The starting design is a 123-residue nanobody that lays its CDR3 loop along a strand of acylphosphatase, pairing backbone to backbone, with CDR1 alongside.

The target: MRRVRVTISGEVQGVGYRYTMQRVAERAGTVGWVRNLRDGRVEAEIEGTDAAVRDVLTWAAEGPRGGYVDDLSVQDLPPIGGDGFEVRRDG

The starting binder: EVQLVESGGGLVQPGRSLTLSCAASGFINAISPRGWYRQAPGKQRELVAAISRDGTKYADSVKGRFTISRDNAKNSIYLQMNSLRPEDTALYYCAKVTSIWTFGRTTYRPAYWGQGTQVTVSS

Predicted structure:
């Protein structure tokens, strides 16, 4: 099991990024969360098998069609478990 | 949507120089990371050079010969290709890339492509 903290910059808010990540993460069988930050970035934590996390990160670097991704920063974390993949409130 | 238009390809003799240009249109920011890739016949597309706000990166095979640059006012990137060799023959693509940072290492992942411009280096 692998867990990562991800920070995403670009045109990533208001383009369906969070909700598309939730669908991709659920299909990959990962748990965690995603949220907008007040500075315009998106932040997430993604936990699953190495292959599942890699699949979500591959999508995260591309993003949805309505925007574009400039930077993706990945930091490894210890797994903590959990249920589902949430779009978390924030800002 | 992001649109990228390459120009400047052609047929040149070995040892000569060529400059490729790539103009971006649509809503992409002028400082958004971009790069040049190339694909020779029968080979996979490979990174040639990338430019981001943090710097530039070059494939080993082109270091010292090729220079990537950008003009923010024109939302354009360029590839200056000096000392061209027959093995530089390829279809050259401009790409919008994502800069990926992990443990102090930066890699690039292409997300959007131009149509490509052919460079042929032959006697």
């Amino acid at each position: 099991m692998r867990r990562v903290r991800v920070t995403i910059s670009g045109e990533v808010q208001g383009v369906g990024y969070r909700y598309t990540m939730q669908r991709v993460a659920e299909r990959a069988g990962t748990v965690g969360w995603v949220r907008n930050l007040r500075d315009g970035r998106v932040e997430a934590e993604i936990e699953g098998t190495d292959a599942a996390v890699r699949d979500v990160l591959t999508w995260a670097a591309e993003g949805p069609r309505g925007g574009y991704v400039d930077d993706l920063s990945v930091q490894d974390l210890p797994p903590i478990g959990g249920d589902g993949f949430e779009v978390r409130r924030d800002g | 949507e992001v649109q990228l238009v390459e120009s400047g390809g052609g047929l040149v003799q070995p040892g000569r120089s060529l400059t490729l240009s790539c103009a971006a249109s649509g809503f992409i920011n002028a400082i958004s990371p971009r790069g040049w890739y190339r694909q020779a016949p029968g080979k996979q597309r490979e990174l040639v050079a990338a430019i981001s706000r943090d710097g530039t990166k070059y494939a080993d095979s082109v270091k010292g010969r090729f220079t990537i640059s950008r003009d923010n006012a024109k939302n354009s990137i360029y590839l200056q290709m000096n000392s061209l060799r027959p093995e530089d023959t390829a279809l050259y693509y401009c790409a919008k890339v994502t800069s990926i940072w992990t443990f102090g290492r930066t890699t690039y992942r292409p997300a959007y492509w131009g149509q490509g411009t052919q460079v042929t280096v032959s006697s």

Every structure and binding effect here is computed rather than measured. Residues are numbered sequentially along each chain, not by an antibody scheme.

The binder's Ser99 and Trp101 pair with the backbone of target Asp70, Leu72 and Val74. Binder Lys96, Ser32 and Pro33 gather around that aspartate, while the binder's Thr98 and Ile100 reach Ala61 on a target helix. Each step tests swaps in the baseline, the best binder so far.

If you make I28Y, S99F and I100K in this binder, predicted binding drops sharply. The variant has no reliable pose, and the start remains the baseline. Binder Ile100 rests against target Ala61 and Leu72, so a charge there may be costly, though the swaps cannot be judged separately.

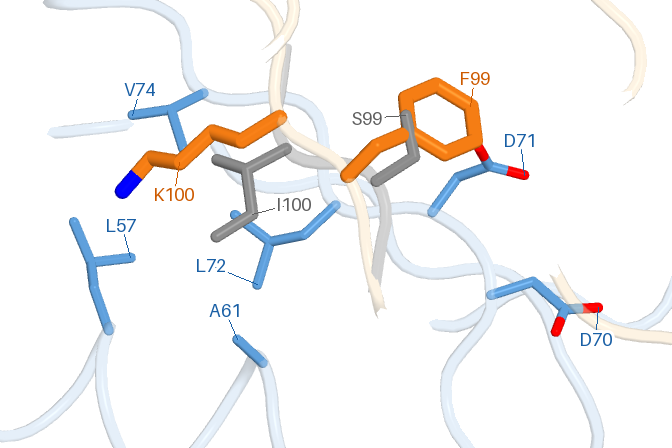
S99F and I100K overlaid on the earlier pose near target Ala61, Asp70 and Leu72, with old side chains gray, new ones orange and target residues blue. Dashes in these pictures mark polar contacts in a single prediction; some don't hold up in repeat predictions, and the text doesn't count them.

Modeling suggests that with S99G the binder loses affinity. The backbone hydrogen bonds to target Asp70 and Leu72 survive, so lost contacts don't explain it. Glycine's flexibility may make the paired shape harder to hold. Serine stays.

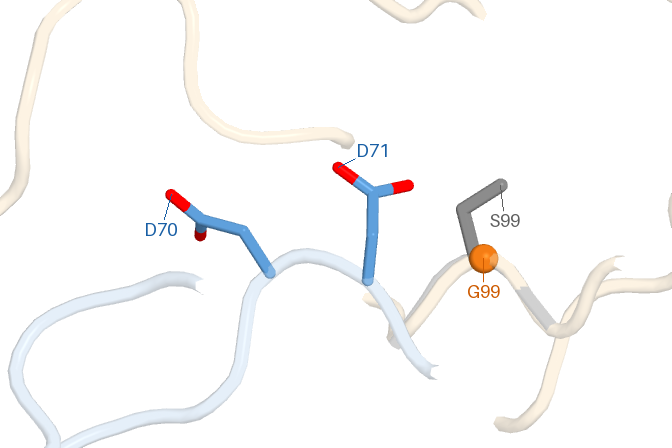
S99G beside target Asp70 and Asp71.

What V97K produces is much weaker predicted binding. Binder Val97 only grazes target Val69 and Asp70, yet lysine leaves no trustworthy pose. The valine, which is kept, may help support the loop's own shape.

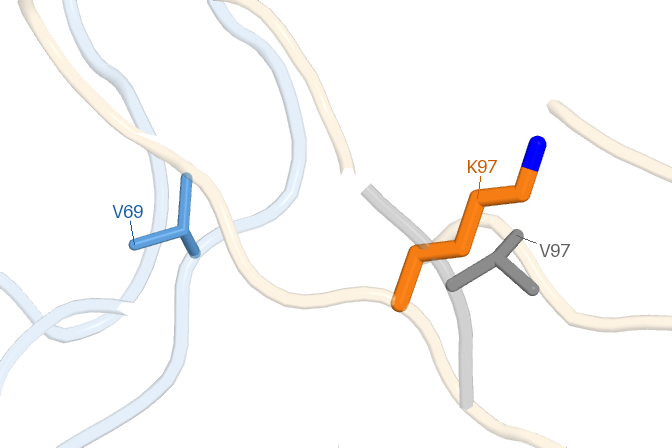
V97K overlaid on the earlier pose near target Val69.

Once S32L and S99F are introduced, the nanobody is expected to bind far more weakly. It cannot be placed with confidence, and both swaps are dropped. Leucine cannot reproduce the serine hydroxyl's hydrogen bond to target Asp70, and either larger side chain could crowd the strand.

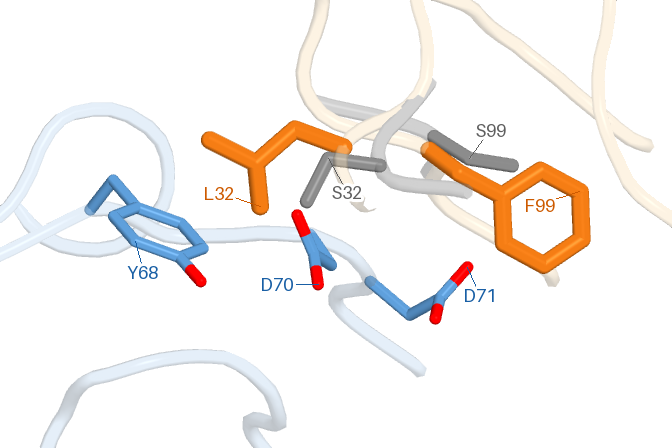
S32L and S99F overlaid on the earlier pose near target Tyr68, Asp70 and Asp71.

By the model's reckoning, the variant with V97W and F103V is a far weaker binder than the baseline. Both original residues touch the target only lightly, but no dependable pose remains, so they stay. This fits a structural role for binder Val97 without isolating it.

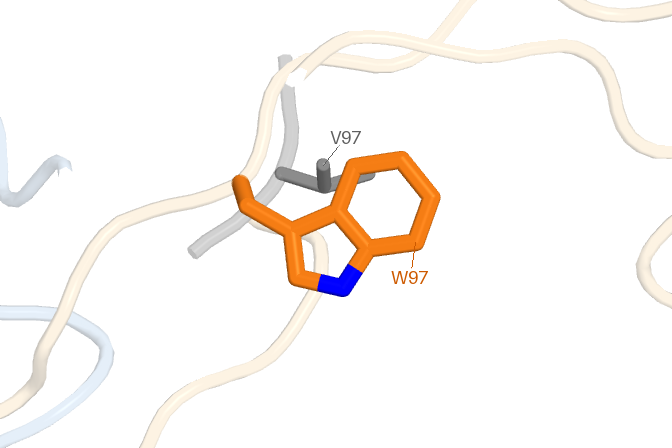
V97W overlaid on the earlier pose, with no target residue close enough to draw.

The predicted effect of F27M, K96R and T98A is that binding gets weaker. Arginine keeps the salt bridge to target Asp70 but loses lysine's hydrogen bond to the Val69 backbone. Alanine gives up threonine's hydrogen bonds to target Ala61 and Val69, along with some packing. New contacts elsewhere apparently fail to compensate, and the baseline holds.

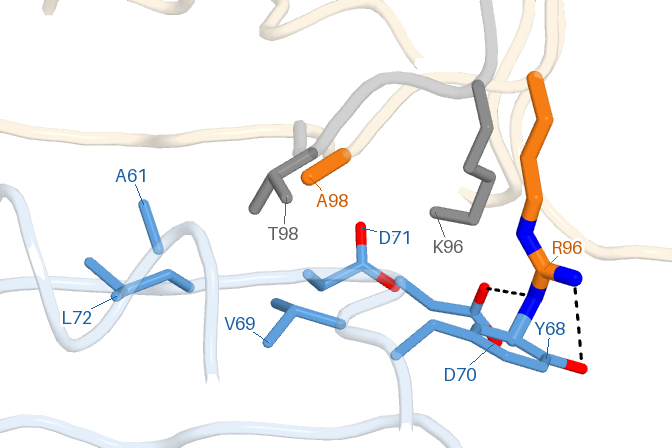
K96R and T98A near target Ala61, Val69 and Asp70.

If you make I100L, computed binding goes down. Isoleucine touches both Ala61 and Leu72 on the target, whereas leucine keeps only Leu72. The branch point of the side chain seems to matter for spanning helix and strand, and isoleucine is retained.

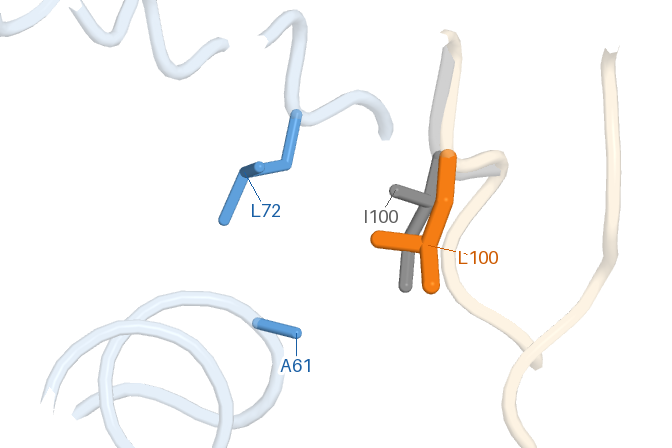
I100L beside target Ala61 and Leu72.

Modeling suggests that I28Y, S32G and S99G together cost a great deal of affinity. No convincing pose emerges, and the set is discarded. S99G is already unfavorable alone, and removing the binder hydroxyl at position 32, a partner of target Asp70, may compound the loss.

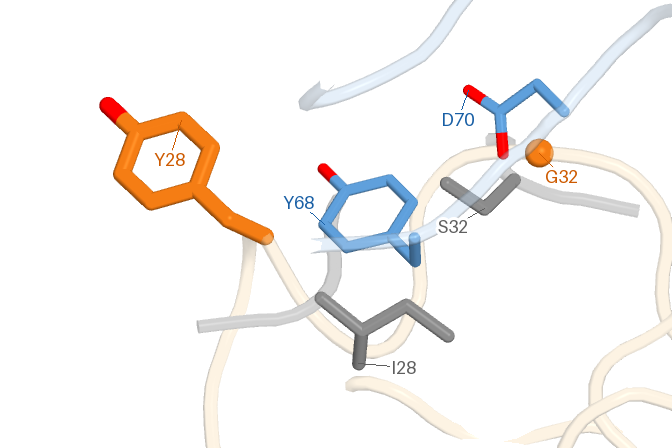
I28Y and S32G overlaid on the earlier pose near target Tyr68 and Asp70.

What T98V produces is tighter predicted binding. Valine replaces threonine's hydroxyl with a methyl, giving up hydrogen bonds to the backbone of target Ala61 and Val69 while still resting on Val69. This nonpolar spot may prefer a greasy group of similar shape. Binder Arg109 also gains contact with target Glu62. This variant becomes the baseline.

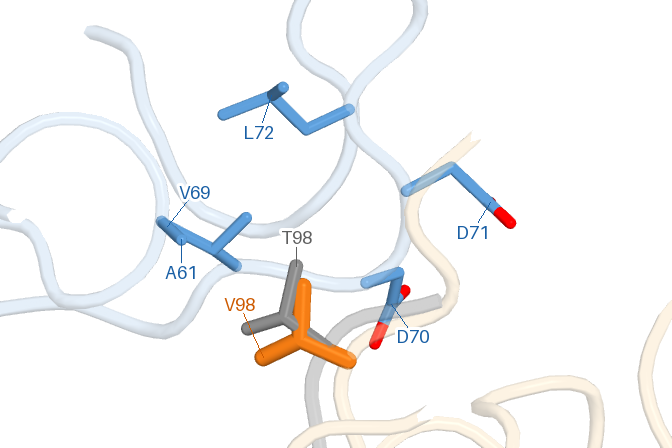
T98V among target Ala61, Val69 and Asp71.

Once S32A, S99L and R109H are introduced, the modeled binder becomes much weaker. The swaps remove a hydroxyl that bonds to target Asp70 and shorten the side chain reaching target Glu62. Without a credible pose the cause stays uncertain, and none is kept.

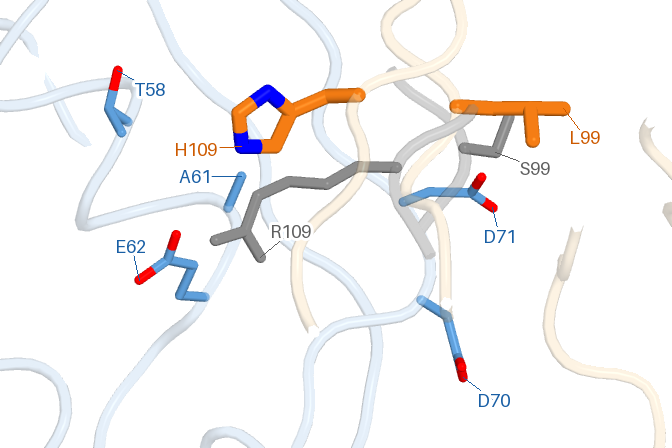
S99L and R109H with target Glu62, Asp70 and Asp71.

By the model's reckoning, S99E with T102L binds more weakly than the baseline. Leucine makes fuller contact with target Val74, but glutamate, though still backbone-paired, brings negative charge close to target Asp71. Repulsion plausibly outweighs the packing, and the pair is set aside.

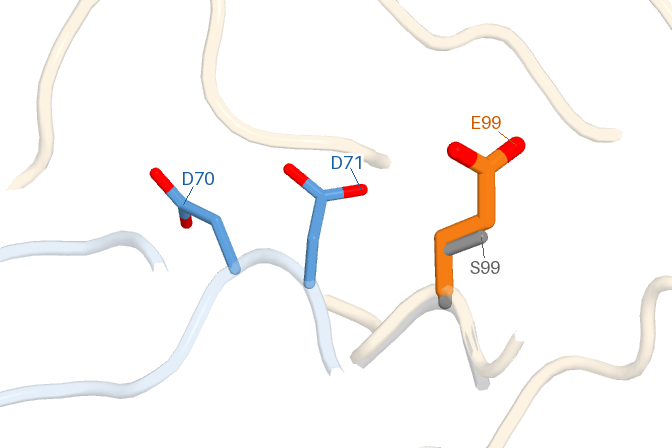
S99E beside target Asp70 and Asp71.

The expected effect of I31L, S99L and F103Y is that binding weakens. Binder position 99 keeps its backbone bonds, 31 still lacks steady contact, and 103 still only brushes the target. Binder Trp101 even gains a hydrogen bond to target Asp71. The contacts leave this loss unexplained, and the baseline stands.

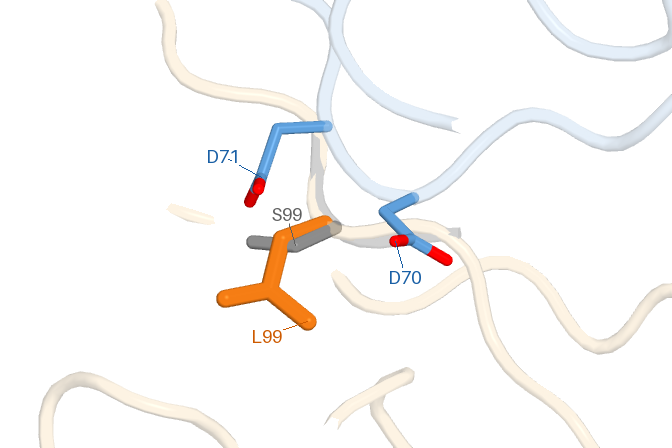
S99L beside target Asp70 and Asp71.

If you make N29R, S99T and W101Q, predicted binding stays about where it is. Arginine adds a hydrogen bond and packing with target Tyr68, threonine adds bonds to target Asp70 and Asp71, and glutamine preserves tryptophan's contacts. Binder Arg109 loses its contact with target Glu62. Extra hydrogen bonds bring no clear net gain here, so nothing carries forward.

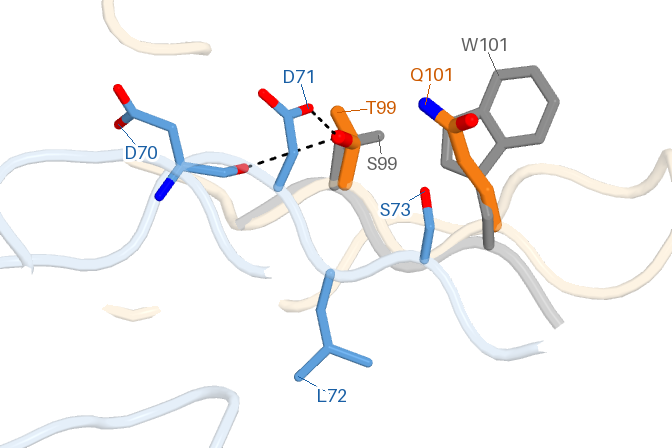
S99T and W101Q along target Asp70 to Ser73.

Modeling suggests that with N29S and W101K the binder gains affinity. Serine keeps the backbone bond to target Tyr68, and lysine keeps those to target Leu72 and Val74. Packing against target Ser73 disappears, as do contacts from binder Phe27 and Arg109, so the contacts offer no clear reason. Lysine's charge may suit the acidic strand, but its share is unknown. Both swaps join the baseline.

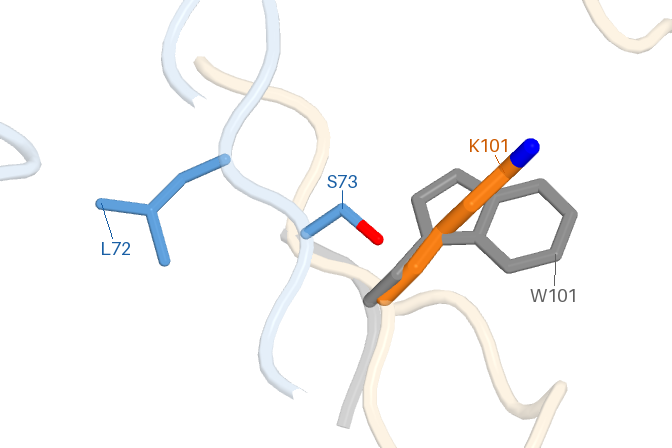
W101K beside target Leu72 and Ser73.

What V98P and R109D produce is far weaker computed binding. The pose becomes unreliable, and neither is adopted. Proline could distort the binder's backbone just before the paired stretch, while aspartate could be repelled by target Glu62.

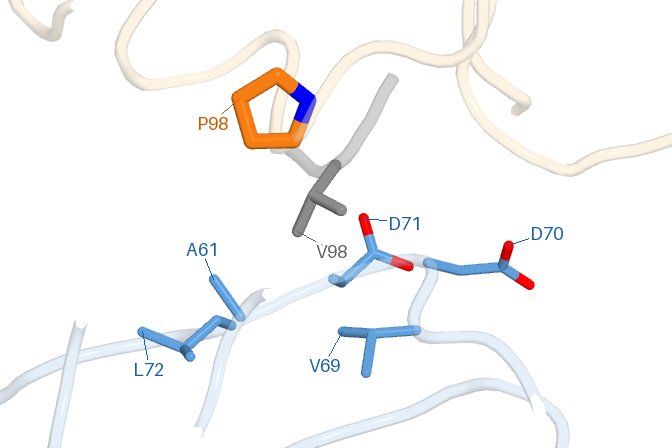
V98P overlaid on the earlier pose near target Ala61, Val69 and Asp71.

Once S99I and I100Y are introduced, the nanobody becomes a much weaker predicted binder. Backbone pairing persists, and tyrosine touches target Ala61 and Val74 as well as Leu72. Those added contacts don't account for the drop, though fitting the extra bulk might strain the loop. The baseline is unchanged.

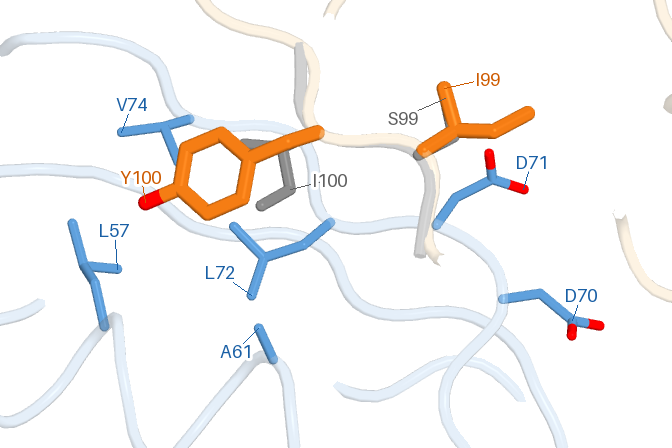
S99I and I100Y near target Ala61, Asp71, Leu72 and Val74.

By the model's reckoning, the variant with R53T, K57D and T102S is a stronger binder than the baseline. Binder position 53 loses a glancing contact with target Asp71, 57 has no steady contact either way, and 102 still skims target Val74. The benefit may be indirect, since binder Phe27 now settles against target Glu11, Gly67 and Tyr68. All the swaps in this step carry forward.

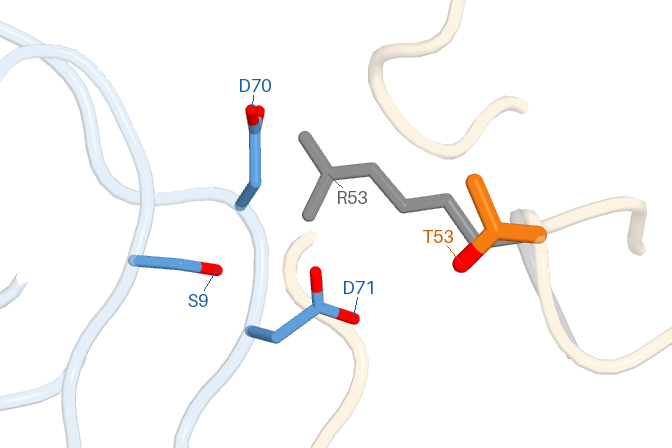
R53T with target Ser9, Asp70 and Asp71.

The predicted effect of K101R is that binding gets neither stronger nor weaker. Arginine keeps the backbone pairing, adds a salt bridge to target Asp71 and leans on target Ser73. The cost of shedding water may offset the new charge pair, and lysine stays.

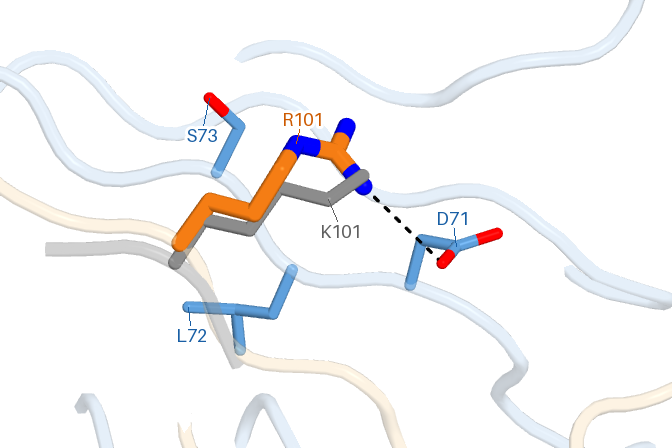
K101R beside target Asp71, Leu72 and Ser73.

If you make F27L and K101G, modeled binding goes down. Where phenylalanine covers target Glu11, Gly67 and Tyr68, leucine scarcely reaches Tyr68. Glycine keeps the backbone bonds but may loosen the loop. Either could be responsible, and neither is kept.

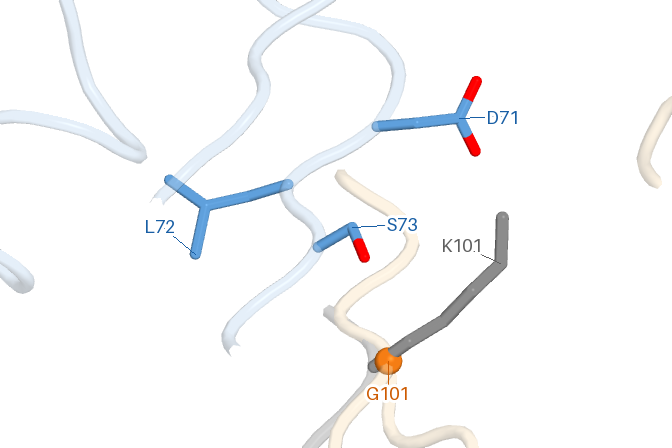
K101G beside target Asp71, Leu72 and Ser73.

The best design in the series carries N29S, R53T, K57D, T98V, W101K and T102S. It is predicted to bind far better than the start, with a confidently modeled interface.

Its sequence: EVQLVESGGGLVQPGRSLTLSCAASGFISAISPRGWYRQAPGKQRELVAAISTDGTDYADSVKGRFTISRDNAKNSIYLQMNSLRPEDTALYYCAKVVSIKSFGRTTYRPAYWGQGTQVTVSS

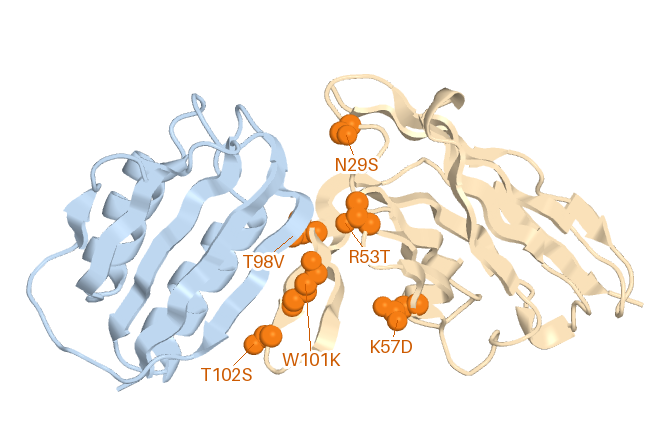
The final complex, with the target pale blue, the binder pale orange and side chains that differ from the start as orange spheres.

The predictions favor a binder whose positions 99 and 101 pair with the target's backbone at Asp70, Leu72 and Val74. Serine suits 99, with threonine tolerated in combination, and lysine or arginine suits 101. Beside them, the preference is for compact, branched, nonpolar side chains: valine at binder positions 97 and 98, and isoleucine at 100. The favored binder also keeps its Lys96, Ser32 and Pro33 around target Asp70, and its aromatic Phe27 against target Tyr68.

The clearest things to avoid in the binder, by these predictions, are lysine at 97, glycine at 99 and even leucine at 100. Combined swaps argue more tentatively against proline at 98, bulk or negative charge at 99, a charged or aromatic residue at 100, and losing the hydroxyl at 32.